A helical minibinder against a Pseudomonas NIPSNAP family protein

The starting design is a 78-residue minibinder that rests its first and third helices on a helical face of the target, a NIPSNAP family protein from Pseudomonas. Every structure and every shift in binding described here is computed from modelled interfaces, and none is measured.

Target sequence: MITCHVRYIIDPYQLDAFERYARAWIPVVTKMGGQHHGYFLPAEGANNVAYCLFSFSSFADYERYRQETAVDPECVRLVEDASELKFIVSYERSFLRPLLG

Starting binder: SEKLERLVERAYELAVRFVKKAAEEYGLTPEQKEEVLRQVRDIIEEEMKEYDGEDDYEFLTKVVLAVYRLIKKMAAKQ

Predicted starting complex, target first:
Amino acid sequence: MITCHVRYIIDPYQLDAFERYARAWIPVVTKMGGQHHGYFLPAEGANNVAYCLFSFSSFADYERYRQETAVDPECVRLVEDASELKFIVSYERSFLRPLLG
Amino acid sequence: SEKLERLVERAYELAVRFVKKAAEEYGLTPEQKEEVLRQVRDIIEEEMKEYDGEDDYEFLTKVVLAVYRLIKKMAAKQ
């Protein structure tokens, strides 16, 4: 099992847009055979940092997920919205070995 | 390089797959679909100018986004 961790730098004036984007991705990951562990939004401290964690059984399954979302019109619309509104300033993607209860 | 040529081939294959799905969804005519397909290689070449070798998925995404924008533009003309 492999976990994808994403650290987002987001536009603090567009947190609502980021939240709508994030809510849409949760069922996409699940539909494509992943396990979504959630998005974690600003609460206290930095007002422009968010985190996302989701897992697949293997890197091969993660690769398949990336390939399928790249051609899925709903997913492409989500990415286009982020690109036009620029509510994601930057991101850092890491792959981790999960230690879950 | 051979690695870059393989990436361009991936981009073309993904773009063609996306056009087939999205053209039907947006109700493009066969002529509009063929016009989008004719422009895919030019789109890939334009995006290659900004490709820095770091993230293949970012490059592939930019290609598909550019194709998506073209499809939306064509659908709006009808």
């Amino acid at each position: 099992m492999i976990t994808c961790h994403v650290r987002y730098i987001i536009d603090p004036y567009q947190l609502d847009a980021f939240e709508r984007y994030a809510r849409a991705w949760i069922p996409v990951v699940t539909k494509m055979g992943g396990q979504h562990h959630g998005y974690f939004l600003p609460a206290e401290g930095a007002n422009n940092v968010a985190y996302c964690l989701f897992s697949f059984s293997s890197f091969a399954d993660y690769e398949r997920y990336r390939q399928e979302t790249a051609v899925d019109p709903e997913c492409v619309r989500l990415v286009e919205d982020a690109s036009e509104l620029k509510f994601i300033v930057s991101y850092e993607r890491s792959f981790l070995r999960p230690l879950l209860g | 390089s051979e690695k870059l040529e393989r990436l361009v081939e991936r981009a073309y294959e993904l773009a063609v797959r996306f056009v087939k799905k999205a053209a039907e969804e947006y109700g493009l005519t066969p002529e509009q679909k063929e016009e989008v397909l004719r422009q895919v290689r030019d789109i890939i070449e334009e995006e290659m100018k900004e490709y820095d070798g770091e993230d293949d998925y970012e490059f592939l995404t930019k290609v598909v986004l550019a194709v998506y924008r073209l499809i939306k533009k064509m659908a709006a003309k009808q």

From helix 1, the binder's L14, R17, F18 and K21 gather around target V71, with F18 extending to P73 and V76. From helix 3, V64, L65 and Y68 cover target V76, V79 and E80, while Y57 lies against E63 and R66. Salt bridges join binder R10 to target E63, R17 to E68, E25 to R77, and both R69 and K72 to E80.

Each trial alters the best design so far, called the reference, and is compared with it.

Trial 1. The binder is changed by E58D, in helix 3, where the glutamate only grazes target Y91. Enhanced binding is predicted, and the change is carried forward. D58 forms salt bridges with target R66 and R93, and both leans on Y91 and hydrogen-bonds to it. Binder D55 also pairs with R93. The shorter side chain probably holds its carboxylate where both arginines can reach it.

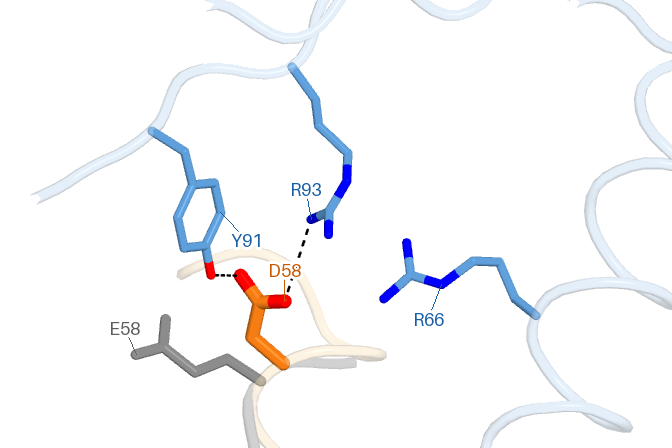
E58D beside target R66, Y91 and R93, with the old side chain gray, the new one orange and target residues blue. Only one of the repeated predictions is pictured each time, with dashes for its possible hydrogen bonds; the text follows the consensus of the predictions, so the two can differ.

Trial 2. Helix 1 residue F18 covers target V71, P73 and V76. Engineered into the reference, F18Y greatly tightens predicted binding and is kept. Tyrosine touches the same residues, while the hydrogen bond from binder Y57 to E63 and the salt bridge from K72 to E80 disappear. Its ring still suits this nonpolar patch, but the contacts do not explain so large a gain.

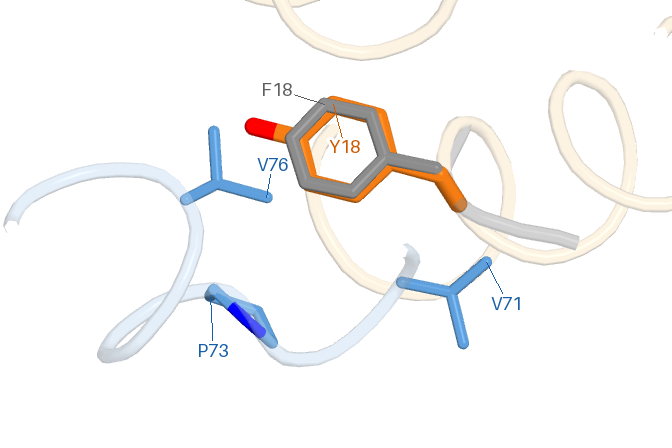
F18Y with target V71, P73 and V76.

Trial 3. E25D/D58S shortens the helix 1 acid paired with target R77 and removes the helix 3 acid engaging R66, Y91 and R93. Here the pair lowers predicted binding sharply, and the reference stands. The model cannot place this binder on the target with confidence. Disturbing charge pairs at two separate sites is a plausible cause, though neither change can be blamed individually.

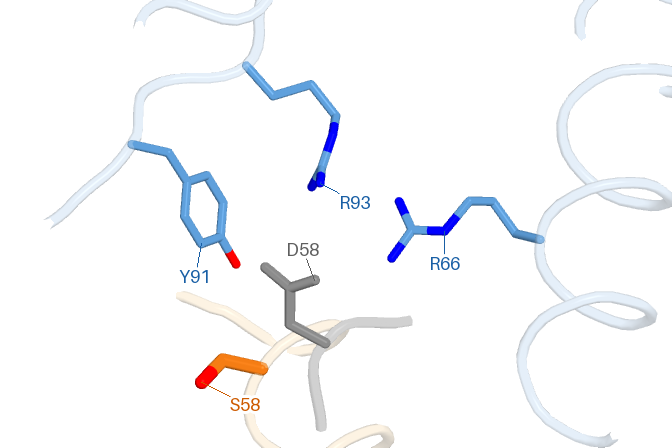
D58S with target R66, Y91 and R93.

Trial 4. L14V/L65R replaces a helix 1 leucine touching target Q67 and V71 and a helix 3 leucine touching V79 and E80. With both made, binding would probably be severely compromised, so neither is kept. V14 scarcely reaches V71. R65 gains a salt bridge to E80 and a hydrogen bond to S83 but leaves V79, and binder E25 and D55 lose their salt bridges. The new polar contacts seem a poor exchange, although the two changes cannot be separated.

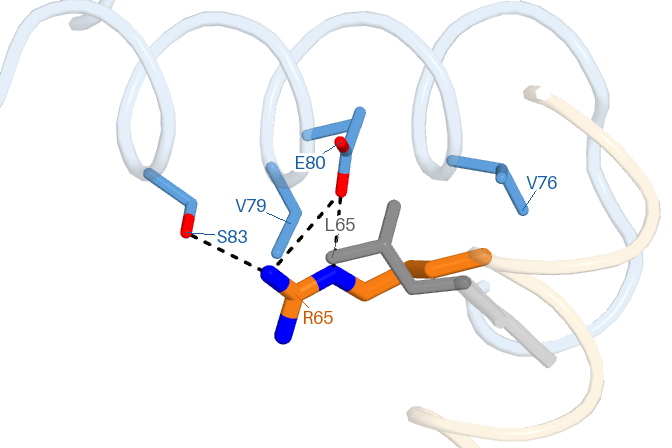
L65R with target V76, V79, E80 and S83.

Trial 5. In helix 1, R17 pairs with target E68 and lies against V71. There is reason to expect that R17S makes binding weaker, and it is set aside. Serine keeps no lasting contact with the target, presumably because it is too short to reach either partner.

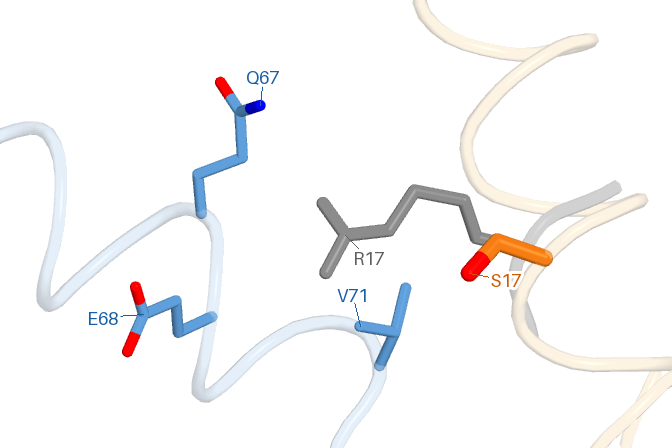
R17S with target Q67, E68 and V71.

Trial 6. The same arginine, with its contacts to target E68 and V71, is changed by R17F. The predicted result is impaired binding, and arginine stays. F17 rests on V71 but offers E68 nothing, while binder Y18 slips off P73 and L65 off V79. A bulky, wholly nonpolar ring may sit badly beside the target's acid.

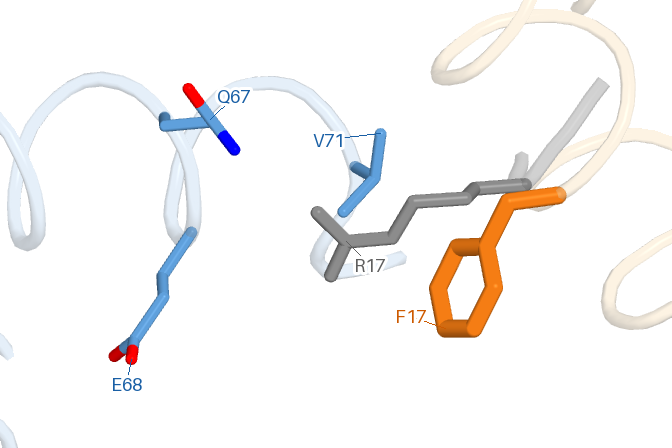
R17F with target Q67, E68 and V71.

Trial 7. L14P replaces the helix 1 leucine that touches target Q67 and V71. In the model it roughly preserves binding, and the reference is retained. P14 only brushes V71, while binder L60 meets A70 and V64 meets V76, perhaps compensating. Proline usually destabilizes a helix, so this tolerance deserves caution.

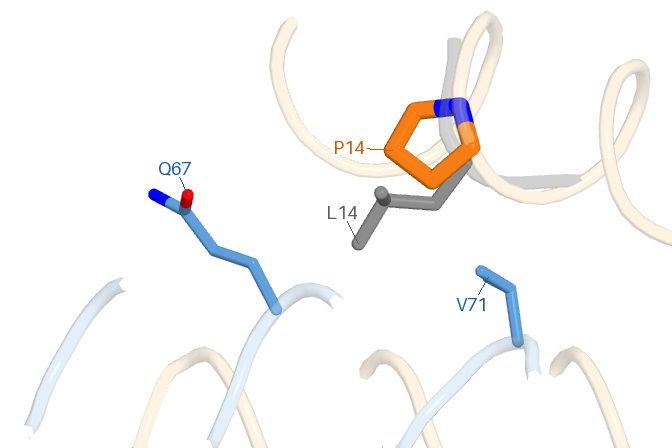
L14P with target Q67 and V71.

Trial 8. E25F puts a ring in place of the helix 1 glutamate paired with target R77. The change lowers computed binding and is dropped. F25 settles against P73 and E74, but the salt bridge is gone, as is a hydrogen bond from binder Y26 to R77. Polar partners for that arginine appear to be worth more than the added packing.

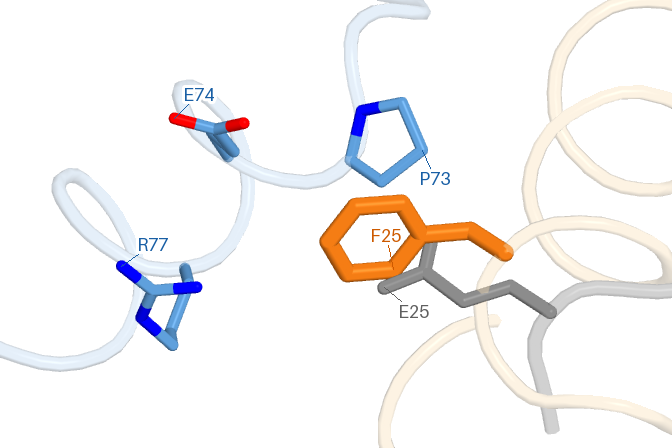
E25F with target P73, E74 and R77.

Trial 9. Y18W enlarges the helix 1 ring lying over target V71, P73 and V76. Binding would probably be much poorer with it, so tyrosine remains. Tryptophan touches the same residues, but binder K21 loses P73, Y26 loses R77 and L65 loses V79. The larger ring may pry its neighbours away from the target.

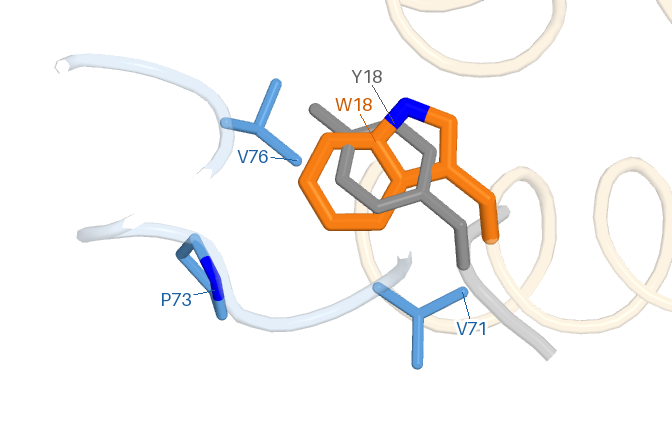
Y18W with target V71, P73 and V76.

Trial 10. D55, in the loop before helix 3, forms salt bridges with target R66 and R93. D55E is expected to make binding neither stronger nor weaker, and is not adopted. E55 keeps R93, but both it and binder D58 lose their pairing with R66. New contacts from K21 to V71, E25 to P73 and Y57 to E63 may offset that loss.

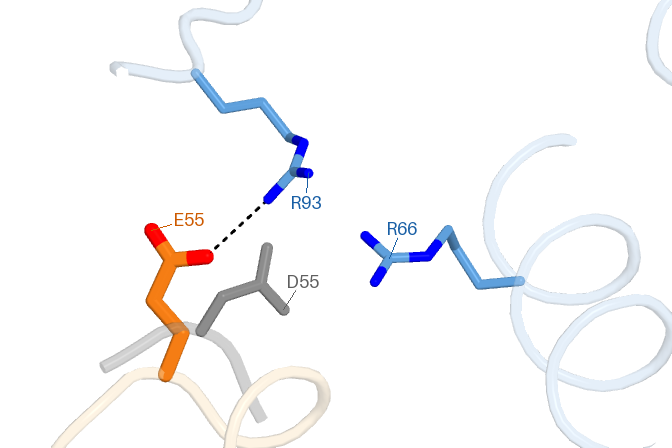
D55E with target R66 and R93.

Trial 11. The binder is changed by L14F, again at the leucine against target Q67 and V71. The model predicts a loss of binding, and leucine stays. F14 keeps both contacts and adds A70, so the contacts alone do not account for the decline. Since the smaller proline is tolerated, excess bulk is a possible cause.

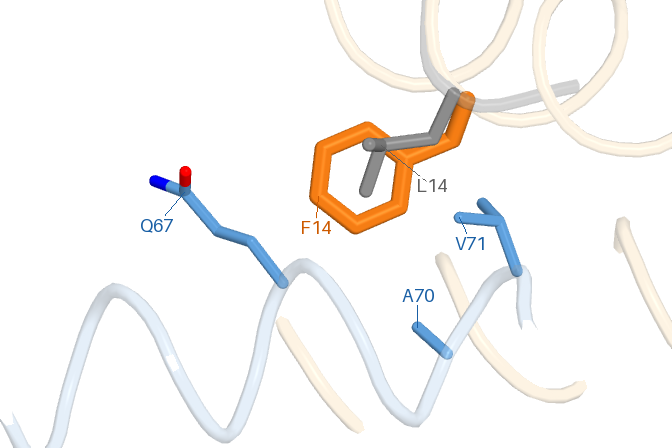
L14F with target Q67, A70 and V71.

Trial 12. Helix 3 residue L65 sits on target V79 and E80. Built into the reference, L65Y loosens predicted binding greatly and is discarded. Tyrosine trades E80 for V76, binder D55 loses both salt bridges, and Y57 no longer packs against E63. D55 also lets go in the L65R design, suggesting that a larger residue here shifts helix 3 and the loop before it.

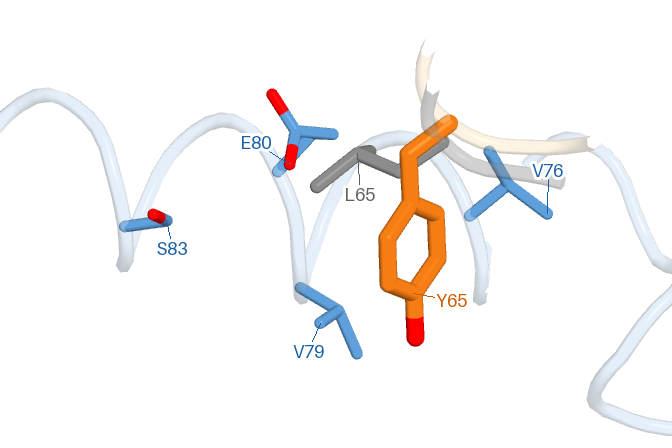
L65Y with target V76, V79, E80 and S83.

Trial 13. A22V/D56K alters one residue in helix 1 and one in helix 3, neither in regular contact with the target. Together they raise predicted binding, and both enter the reference. V22 reaches target P73, and K56 comes just within touch of E63. Binder R10 and Y57 gain hydrogen bonds to Q67 and E63, and V64 meets A70. Extra nonpolar cover and a positive charge near a target acid could each help, but their shares are unknown.

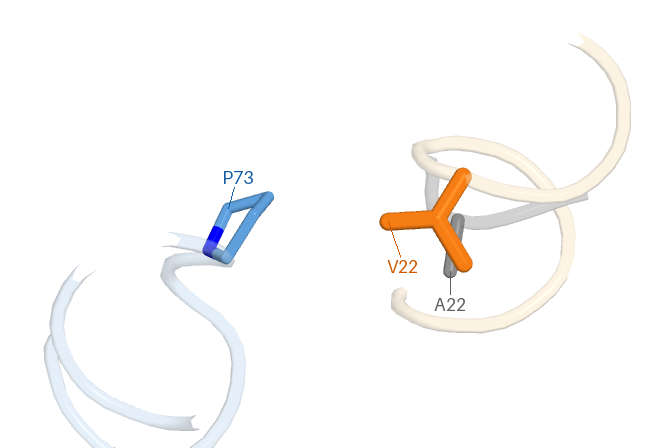
A22V with target P73.

Trial 14. A23I enlarges a helix 1 residue that makes no sustained contact with the target. Binding would probably be left much as it is, and the reference holds. Isoleucine does not engage the target either, which likely explains the indifference. Nearby, binder K21 gains V71 and Y26 loses its hydrogen bond to R77.

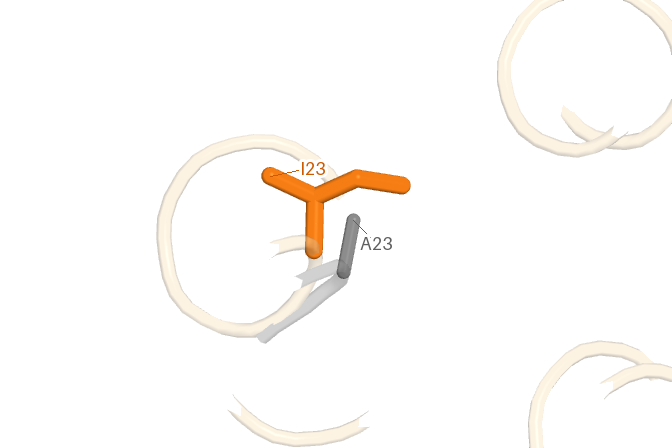
A23I, with no target residue near enough to be drawn.

Trial 15. R17H replaces the arginine paired with target E68. Binding is expected to be about equal, and arginine is retained. H17 gives up the salt bridge and lies against V71, so that charge pair seems dispensable. Histidine may succeed where serine and phenylalanine do not because it both reaches the target and is polar.

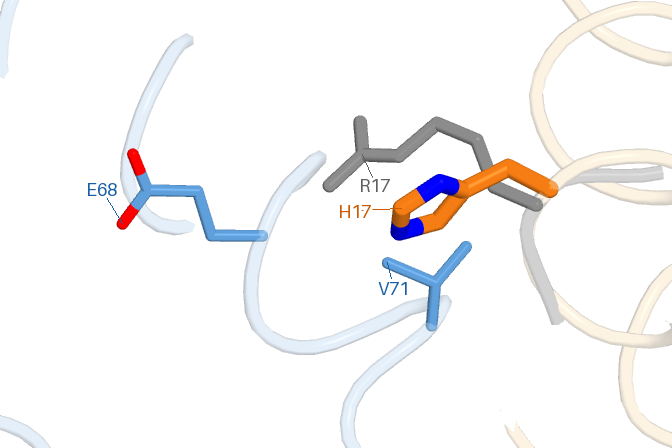
R17H with target E68 and V71.

Trial 16. The binder is changed by Y68H, at the helix 3 ring spanning target V76, R77 and E80. No clear net effect on binding is predicted, and tyrosine stays. H68 keeps V76 and hydrogen-bonds to E80, whose salt bridge passes from binder R69 to K72. The new polar contact may make up for the reduced packing.

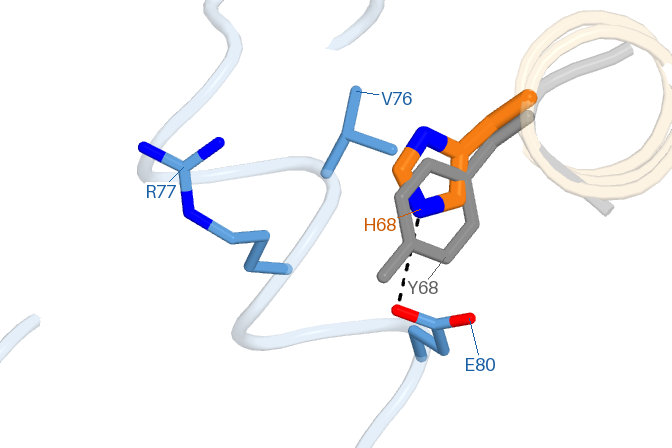
Y68H with target V76, R77 and E80.

The best design is that of trial 13, carrying F18Y/A22V/D56K/E58D. It is predicted to bind far better than the starting design, with a confidently modelled interface.

Final binder: SEKLERLVERAYELAVRYVKKVAEEYGLTPEQKEEVLRQVRDIIEEEMKEYDGEDKYDFLTKVVLAVYRLIKKMAAKQ

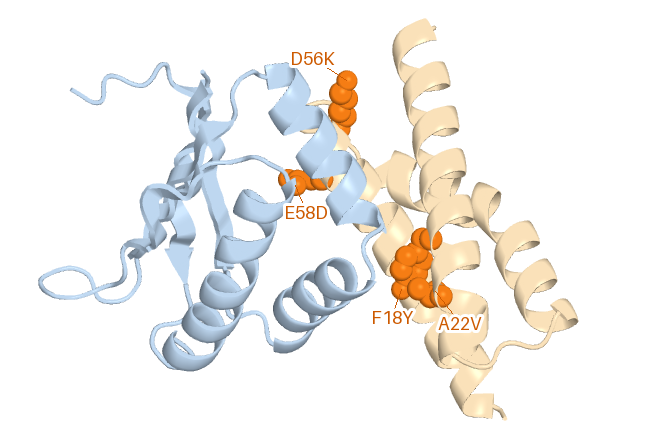
The final complex, with the target pale blue, the binder pale orange and side chains that differ from the start as orange spheres.

The predictions favor a binder that covers the target's nonpolar patch of A70, V71, P73, V76 and V79 with side chains of well-matched size. Tyrosine is preferred at binder position 18, and leucine suits 14 and 65. Valine at 22 is favored in combination with lysine at 56, and either tyrosine or histidine serves at 68.

Around that patch, they favor polar partners: aspartate at 58 for target R66, Y91 and R93, either acid at 55 for R93, glutamate at 25 for R77, and arginine or histidine at 17, beside E68 and V71. Binder Y57 and R69, never varied, complete the interface at target E63 and at E80 and S83.

The predictions weigh against tryptophan at 18, tyrosine at 65, phenylalanine at 14, 17 or 25, and serine at 17, as well as the pairs E25D/D58S and L14V/L65R. On this surface, a side chain that touches more of the target does not necessarily improve predicted binding.